User: The binder covers a helical face near the N-terminus of its target and part of the C-terminal tail. The target is a type II toxin-antitoxin system RelE/ParE family toxin from an unclassified Mesorhizobium, and the binder is a 76-residue minibinder.

Target sequence: MRLVWTTSAKQDLGEIVTYIWYDSPSAAKRIRERVEKTTRYLRSQPYMGRVGELPDTREAFVPPSYRIVYRISDGTVSILRVLHTSRQWPPGPDAPADESS

Starting binder: SEEELKKILEEIKKVNAELLDAFDEKDADKLQELAVKLLELSEKIPDEYVDKFDSPMMKGIKKMKKNPEKYKKFAQ

Here is the predicted structure of the unmutated complex.
């Protein structure tokens, strides 16, 4: 299948990689590689992720602590968000102004 | 002002996306340039705002504000 990254998902991943990079450049490289590996699996087996919390979304685990929120439509896997597994999703009513980032 | 703060946060989001591209391309010079830009933007965010929220972006900003010299040399 075709795979595309939304602006929000790219920003999410950038934040995660940057945050980890402050403490460990090697750990940032590893998580980036695991995300890449997971998205390659989603291209070939898009329905292997669990049904997501939002309608028409699915979620794939990225070890050890992240998940990819994605959607399948018209032969395309769209990566919507990349989130830490402990983070509330969808955001609660008290979420920060840029919680979607 | 809140409007000015919102603009700064949107710019930080753009810089983070550009950092990801530079990281993927292994462009050490661009990584250094963007890290300095991120530090400059982060210094404009009030401490009270950073402390109010618990997101990866705010945690990163908080770290940069506590030790800015570390991040000026951050090109890996």
């Amino acid at each position: 299948m075709r795979l595309v990254w939304t602006t929000s998902a790219k920003q999410d991943l950038g934040e995660i990689v940057t945050y980890i990079w402050y403490d460990s450049p090697s750990a940032a490289k590893r998580i980036r590689e695991r995300v890449e590996k997971t998205t390659r699996y989603l291209r070939s087996q898009p329905y292997m992720g669990r049904v997501g919390e939002l309608p028409d979304t699915r979620e794939a685990f990225v070890p050890p602590s992240y998940r990819i929120v994605y959607r399948i439509s018209d032969g395309t896997v769209s990566i919507l968000r990349v989130l830490h597994t402990s983070r509330q999703w969808p955001p609660g009513p008290d979420a920060p102004a840029d919680e979607s980032s | 002002s809140e409007e000015e703060l919102k603009k700064i946060l949107e710019e930080i989001k753009k810089v983070n996306a550009e950092l990801l591209d530079a990281f993927d391309e292994k462009d050490a010079d661009k990584l250094q340039e963007l890290a300095v830009k991120l530090l400059e933007l982060s210094e404009k965010i009030p401490d009270e705002y950073v402390d109010k929220f618990d997101s990866p972006m705010m945690k990163g900003i908080k770290k940069m504000k506590k030790n800015p010299e570390k991040y000026k040399k951050f090109a890996q």

What is the evidence for each mutation's effect?

Advisor: Every structure and outcome here is computed, with nothing measured in a lab. Each trial is compared with the working design, the best one up to that point.

User: What does L38→W do in binder helix 2?

Advisor: Predicted binding is greatly reduced. L38 only grazes target T18 and Y22, and with tryptophan no reliable complex is predicted. There may be too little room for the large ring.

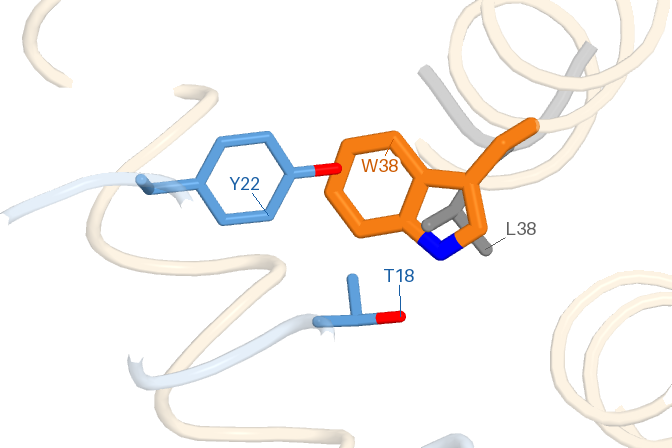
L38→W near target T18 and Y22, with the old side chain gray, the new one orange and target residues blue. Dashes in these pictures mark polar contacts in a single prediction; only those that persist from model to model count as bonds in the text.

User: And D54→G, in a binder loop?

Advisor: The predicted effect is strongly negative. D54 has no stable target contact, so contacts do not explain why the docking becomes uncertain. Glycine may loosen the loop leading into helix 4.

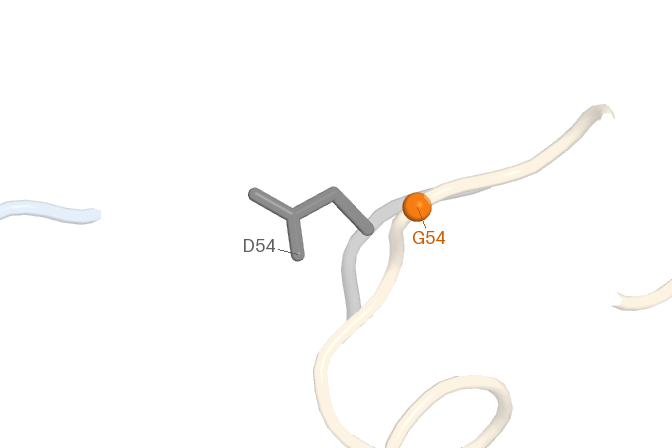
D54→G laid onto the earlier design's pose, with no target residue close enough to draw.

User: What about L19→H in helix 1?

Advisor: Predicted binding is greatly improved. Leucine hardly reaches target T18 and W21, whereas histidine packs against both and hydrogen-bonds to T18. Binder L20 and F23 also gain packing on target V17 and W21, respectively, though binder K59 and K63 lose theirs on target Y19. A flat ring seems to fill this spot better. H19 enters the working design.

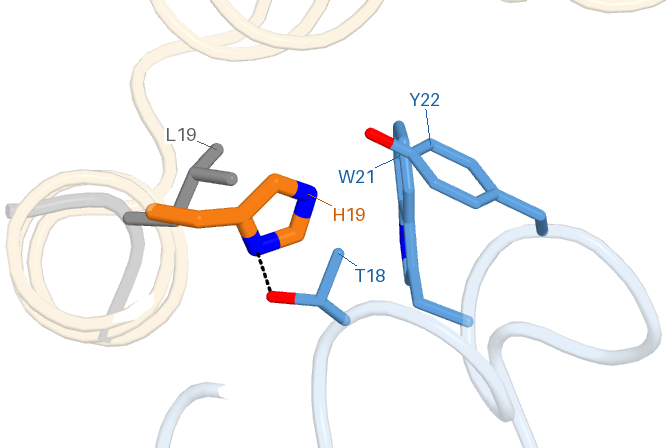
L19→H beside target T18, W21 and Y22.

User: What follows from H19→F together with M57→L in helix 4?

Advisor: The predicted effect is positive, and both are kept. Phenylalanine gives up the hydrogen bond to target T18 but packs on V17 as well as T18 and W21, suggesting that the ring matters more than its polarity. L57 retains methionine's packing on target E15 and D98, without the backbone hydrogen bond to E15. Neither mutation can be credited alone.

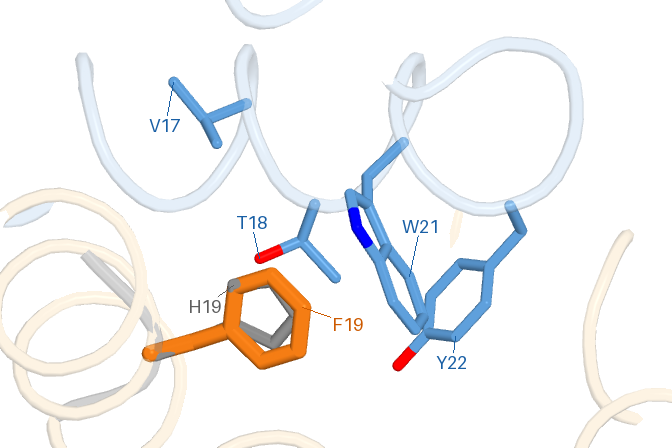
H19→F among target V17, T18, W21 and Y22.

User: How about L20→K in helix 1, L57→F and K70→D in helix 5?

Advisor: Predicted binding is sharply reduced, and no dependable pose emerges. Lysine brings charge where L20 covers target L13, G14 and V17. Phenylalanine adds bulk beside target E15 and D98, and aspartate reverses the charge that pairs K70 with target D23. Any of these could be responsible.

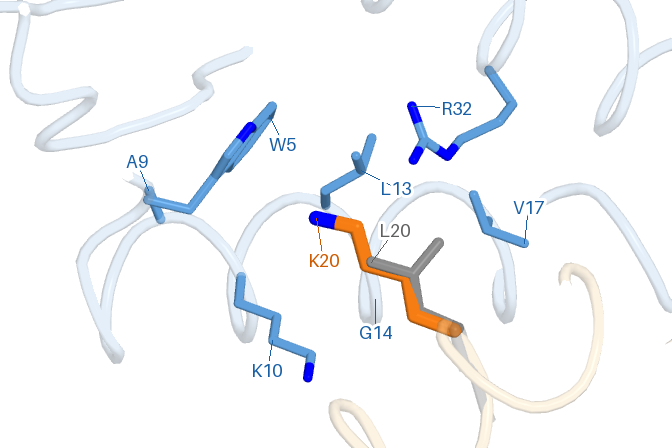
L20→K laid onto the earlier design's pose, near target L13, G14, V17 and R32.

User: And L9→F with N16→D, both in helix 1?

Advisor: Their predicted effect is strongly negative. Neither residue at position 9 holds a steady contact. D16 keeps asparagine's packing on target G14 and E15 and its hydrogen bond to T18, but puts a negative charge close to E15. Repulsion is a plausible cause, though it is not tested separately.

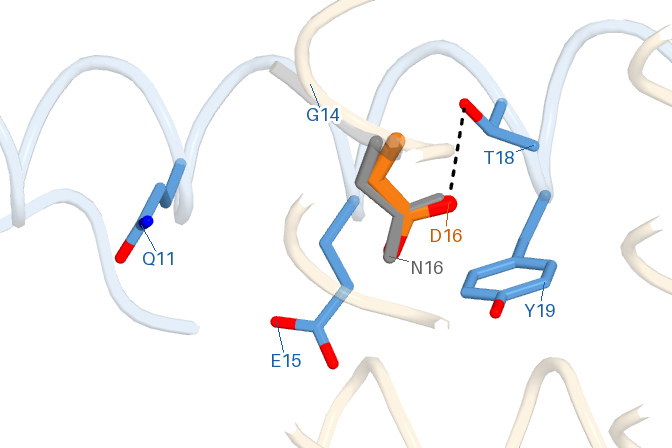
N16→D near target G14, E15 and T18.

User: What happens with L9→I and, in helix 4, P56→V?

Advisor: Predicted binding is improved. I9 reaches target D98, where leucine has no lasting contact. P56 rests on target R87, while valine lies against E15, I16 and Y19 instead. A compact hydrophobic side chain may suit that patch, although the gain belongs to the pair. Both join the working design.

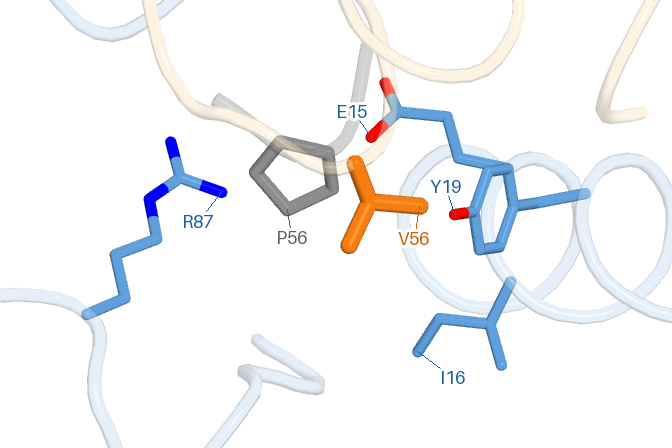
P56→V with target E15, I16, Y19 and R87.

User: What about L20→P with L31→F in helix 2?

Advisor: The predicted effect is heavily negative. L20 packs on target L13, G14 and V17, and L31 on target W21, but the variant cannot be placed with confidence. Proline probably disrupts helix 1, and phenylalanine could also crowd W21.

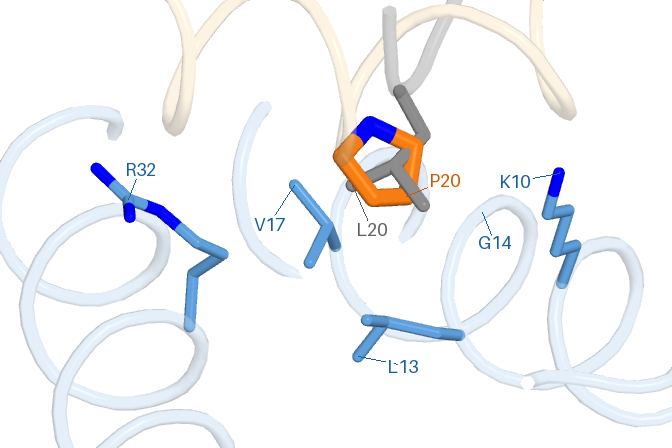
L20→P near target L13, G14 and V17.

User: And L20→I with Y49→L in helix 3?

Advisor: Predicted binding is much reduced. Isoleucine keeps contact with target G14 but loses L13 and V17, perhaps because it branches closer to the backbone. Position 49 loses its faint touch on target A97, and binder I9, K13 and F53 lose contacts with the tail. Either mutation may contribute.

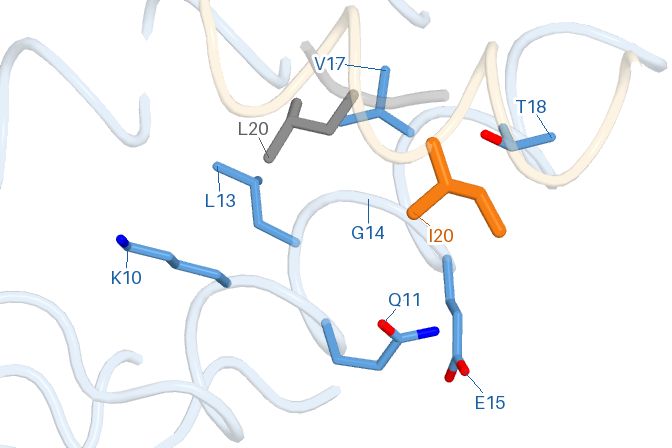
L20→I near target L13, G14 and V17.

User: What comes of A17→Q and F23→W in helix 1, plus K63→M in helix 4?

Advisor: Together they have a large negative predicted effect. A17 sits against target K10 and Q11, F23 spans target V17, W21, A28, K29 and R32, and K63 forms a salt bridge with target D23. With the first two enlarged and the third uncharged, no convincing pose remains, and the causes cannot be separated.

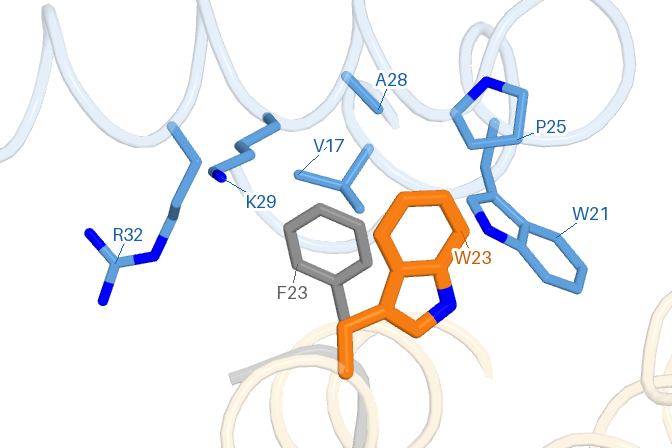
F23→W laid onto the earlier design's pose, near target V17, W21, A28, K29 and R32.

User: How do K13→H in helix 1 and F74→Y in helix 5 fare?

Advisor: Predicted binding is greatly reduced. Histidine keeps target Q11 and hydrogen-bonds to E15, but gives up lysine's packing and backbone hydrogen bond at target D98. Tyrosine retains packing on target W21 and Y22 and adds a hydrogen bond to the Y22 backbone. Losing a long, positive side chain near the acidic tail may outweigh the new bonds.

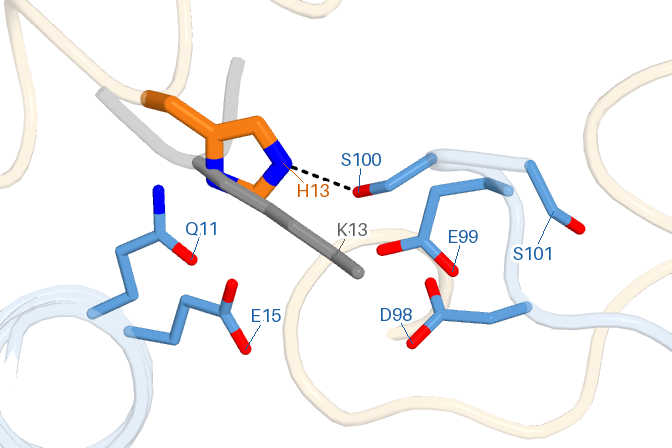
K13→H near target Q11, E15 and D98.

User: And F23→W with F53→L in the loop?

Advisor: The predicted effect is again strongly negative. Tryptophan keeps most of F23's partners but loses target W21, while binder F19 loses target V17. L53 still packs on target P96. The larger ring may unsettle the central packing, though the loop mutation could share the blame.

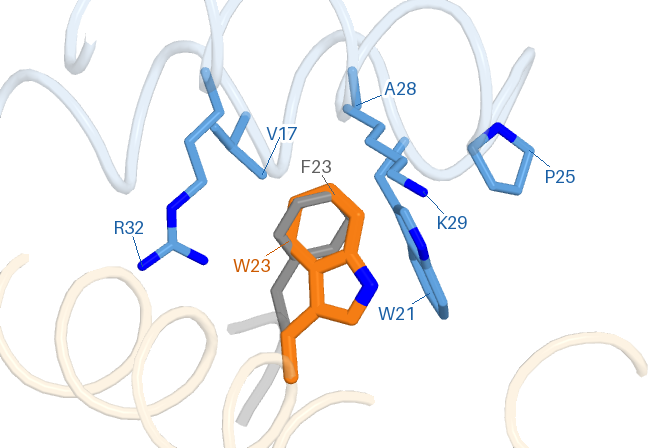
F23→W among target V17, W21, A28, K29 and R32.

User: What does V56→M do?

Advisor: Predicted binding is severely reduced. Valine fits against target E15, I16 and Y19, whereas methionine leaves the docking unresolved. The site apparently has little tolerance for a longer side chain.

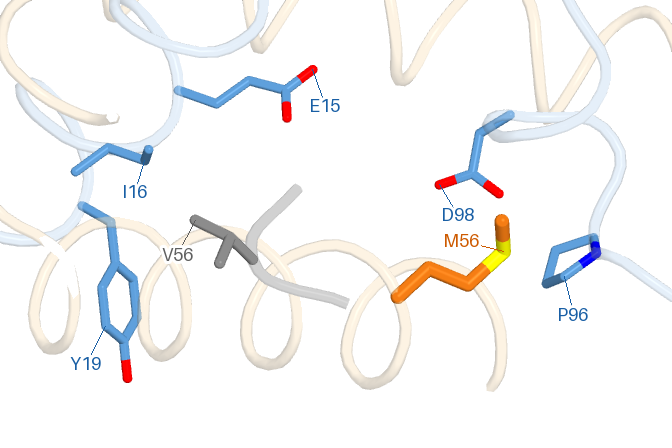
V56→M laid onto the earlier design's pose, near target E15, I16 and Y19.

User: What about K14→E in helix 1 with F53→Y?

Advisor: Predicted binding is essentially unchanged. Position 14 only brushes target Q11 with either charge. Tyrosine keeps target P96, adds packing on D94 and A95, and hydrogen-bonds to the D94 backbone. These extra tail contacts bring no clear net gain, so the working design stays as it is.

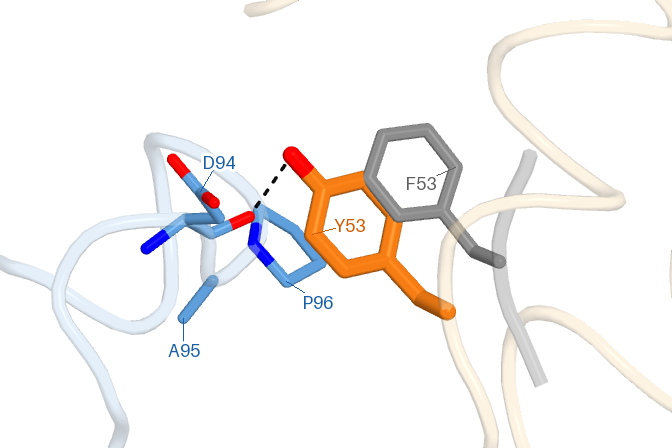
F53→Y beside target D94, A95 and P96.

User: And K14→L with S55→Q in the loop?

Advisor: The predicted effect is strongly negative. Position 14 still just skims target Q11, and position 55 trades faint contacts with target D98 and E99 for faint ones with R87 and D98. Such small shifts do not explain the result.

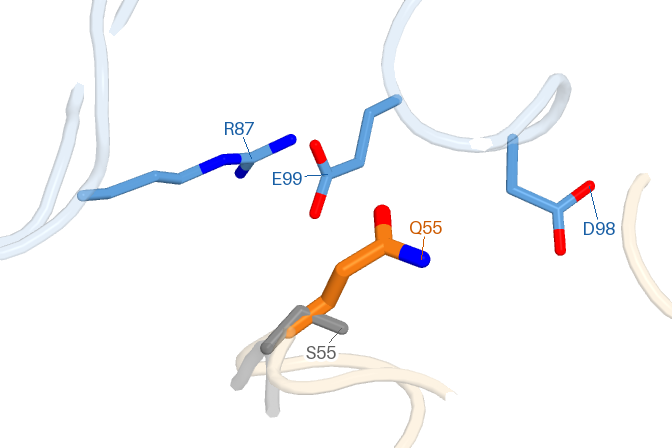
S55→Q near target R87, D98 and E99.

User: What does A17→Q do by itself?

Advisor: Predicted binding is greatly reduced. Alanine packs on target K10 and Q11, but glutamine keeps only K10. Binder I9, K13 and N16 lose packing on target D98, Q11 and G14, respectively. The longer side chain probably holds the two helices apart.

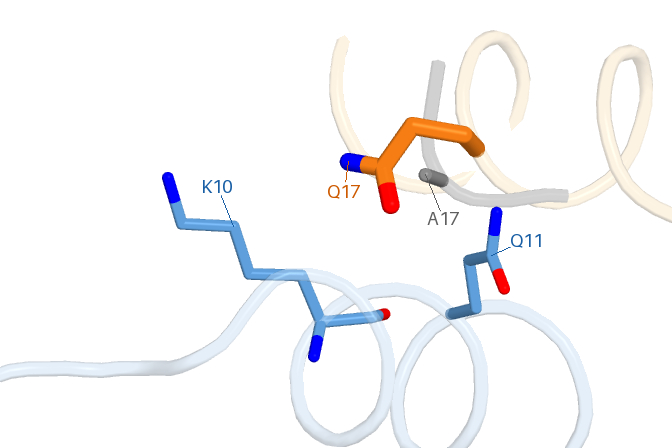
A17→Q beside target K10 and Q11.

User: And L20→G?

Advisor: It has a large negative predicted effect. Glycine scarcely touches target G14 and loses L13 and V17, and the salt bridge from binder D21 to target K10 also disappears. Together with the isoleucine variant, this suggests the patch needs leucine's reach and shape.

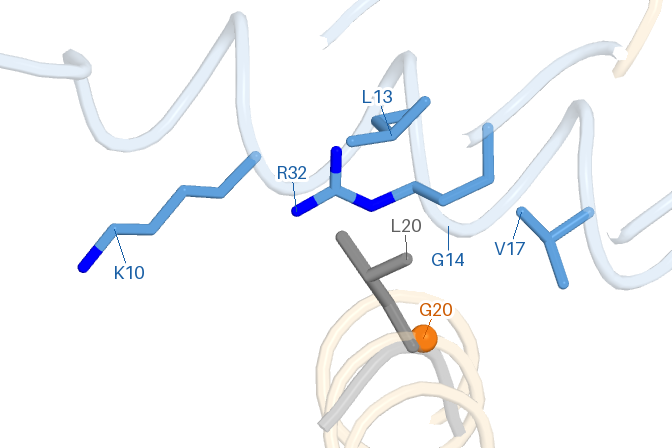
L20→G near target K10, L13, G14 and V17.

User: What about K6→H and A17→G in helix 1, with Y71→I in helix 5?

Advisor: Predicted binding is improved, and all three are carried forward. Position 6 shifts a slight touch from target A97 to E99, G17 has no steady contact, and I71 packs on target Y22 as tyrosine does. Elsewhere, binder A35 gains target W21 and binder F53 and L57 gain target E99, while some helix 1 contacts with target D98 and G14 go. The binder may settle differently, but no single mutation can be credited.

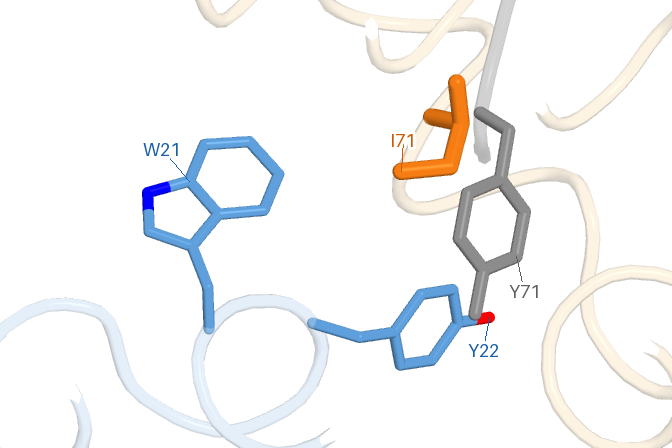
Y71→I near target W21 and Y22.

User: And K63→E?

Advisor: The predicted effect is strongly negative. Lysine forms a salt bridge with target D23, hydrogen-bonds to the backbone of target Y19 and packs on Y19, Y22 and D23. Glutamate keeps only the Y22 contact. Facing an aspartate, the reversed charge likely turns attraction into repulsion.

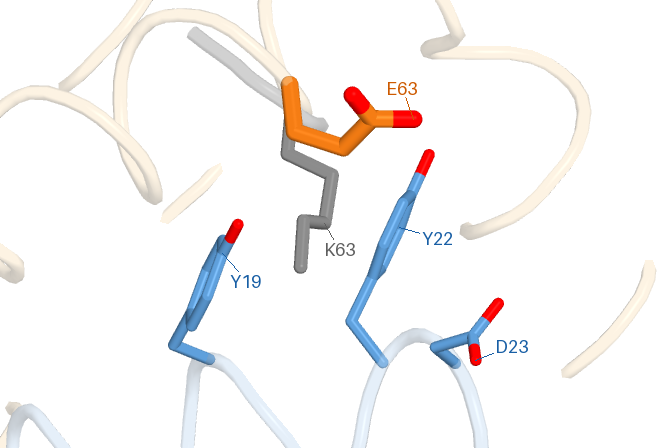
K63→E near target Y19, Y22 and D23.

User: Which design comes out best overall?

Advisor: The one carrying K6→H, L9→I, A17→G, L19→F, P56→V, M57→L and Y71→I. Its interface is confidently modelled, and its predicted binding is greatly improved over the start.

Final binder: SEEELHKIIEEIKKVNGEFLDAFDEKDADKLQELAVKLLELSEKIPDEYVDKFDSVLMKGIKKMKKNPEKIKKFAQ

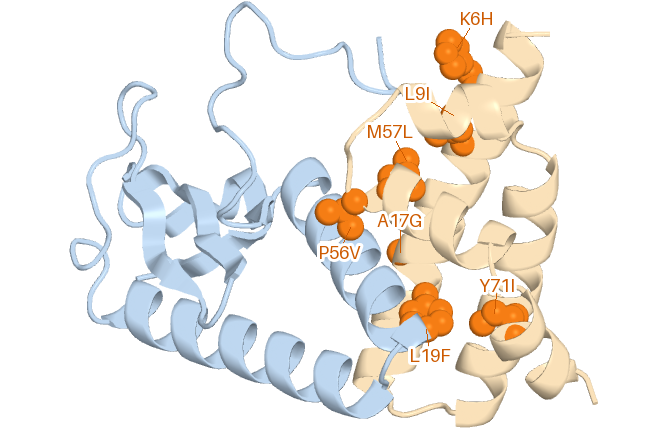
The final complex, with the target pale blue, the binder pale orange and side chains that differ from the start as orange spheres.

User: So what does this target want from a binder?

Advisor: The predictions favor close hydrophobic packing along the target's helical face. On binder helix 1, that means a ring at 19 against target V17, T18 and W21, leucine at 20 over L13, G14 and V17, and phenylalanine at 23 between W21 and R32. Position 17 should stay small, and neutral N16 supplies a hydrogen bond to target T18.

Further along the binder, the predictions favor compact valine at 56 against target E15, I16 and Y19, and a positive charge at 63 facing target D23. Binder M64, K70 and I71 surround target Y22, while F74 covers W21 and D24 pairs with target R32. Contacts with the target's tail shift between designs and look less dependable.

They disfavor extra bulk at binder positions 17, 38 and 56, glycine at 20 or 54, and a negative charge at 63. Aspartate at 16 and tryptophan at 23 also look unfavorable, though both appear only alongside other mutations.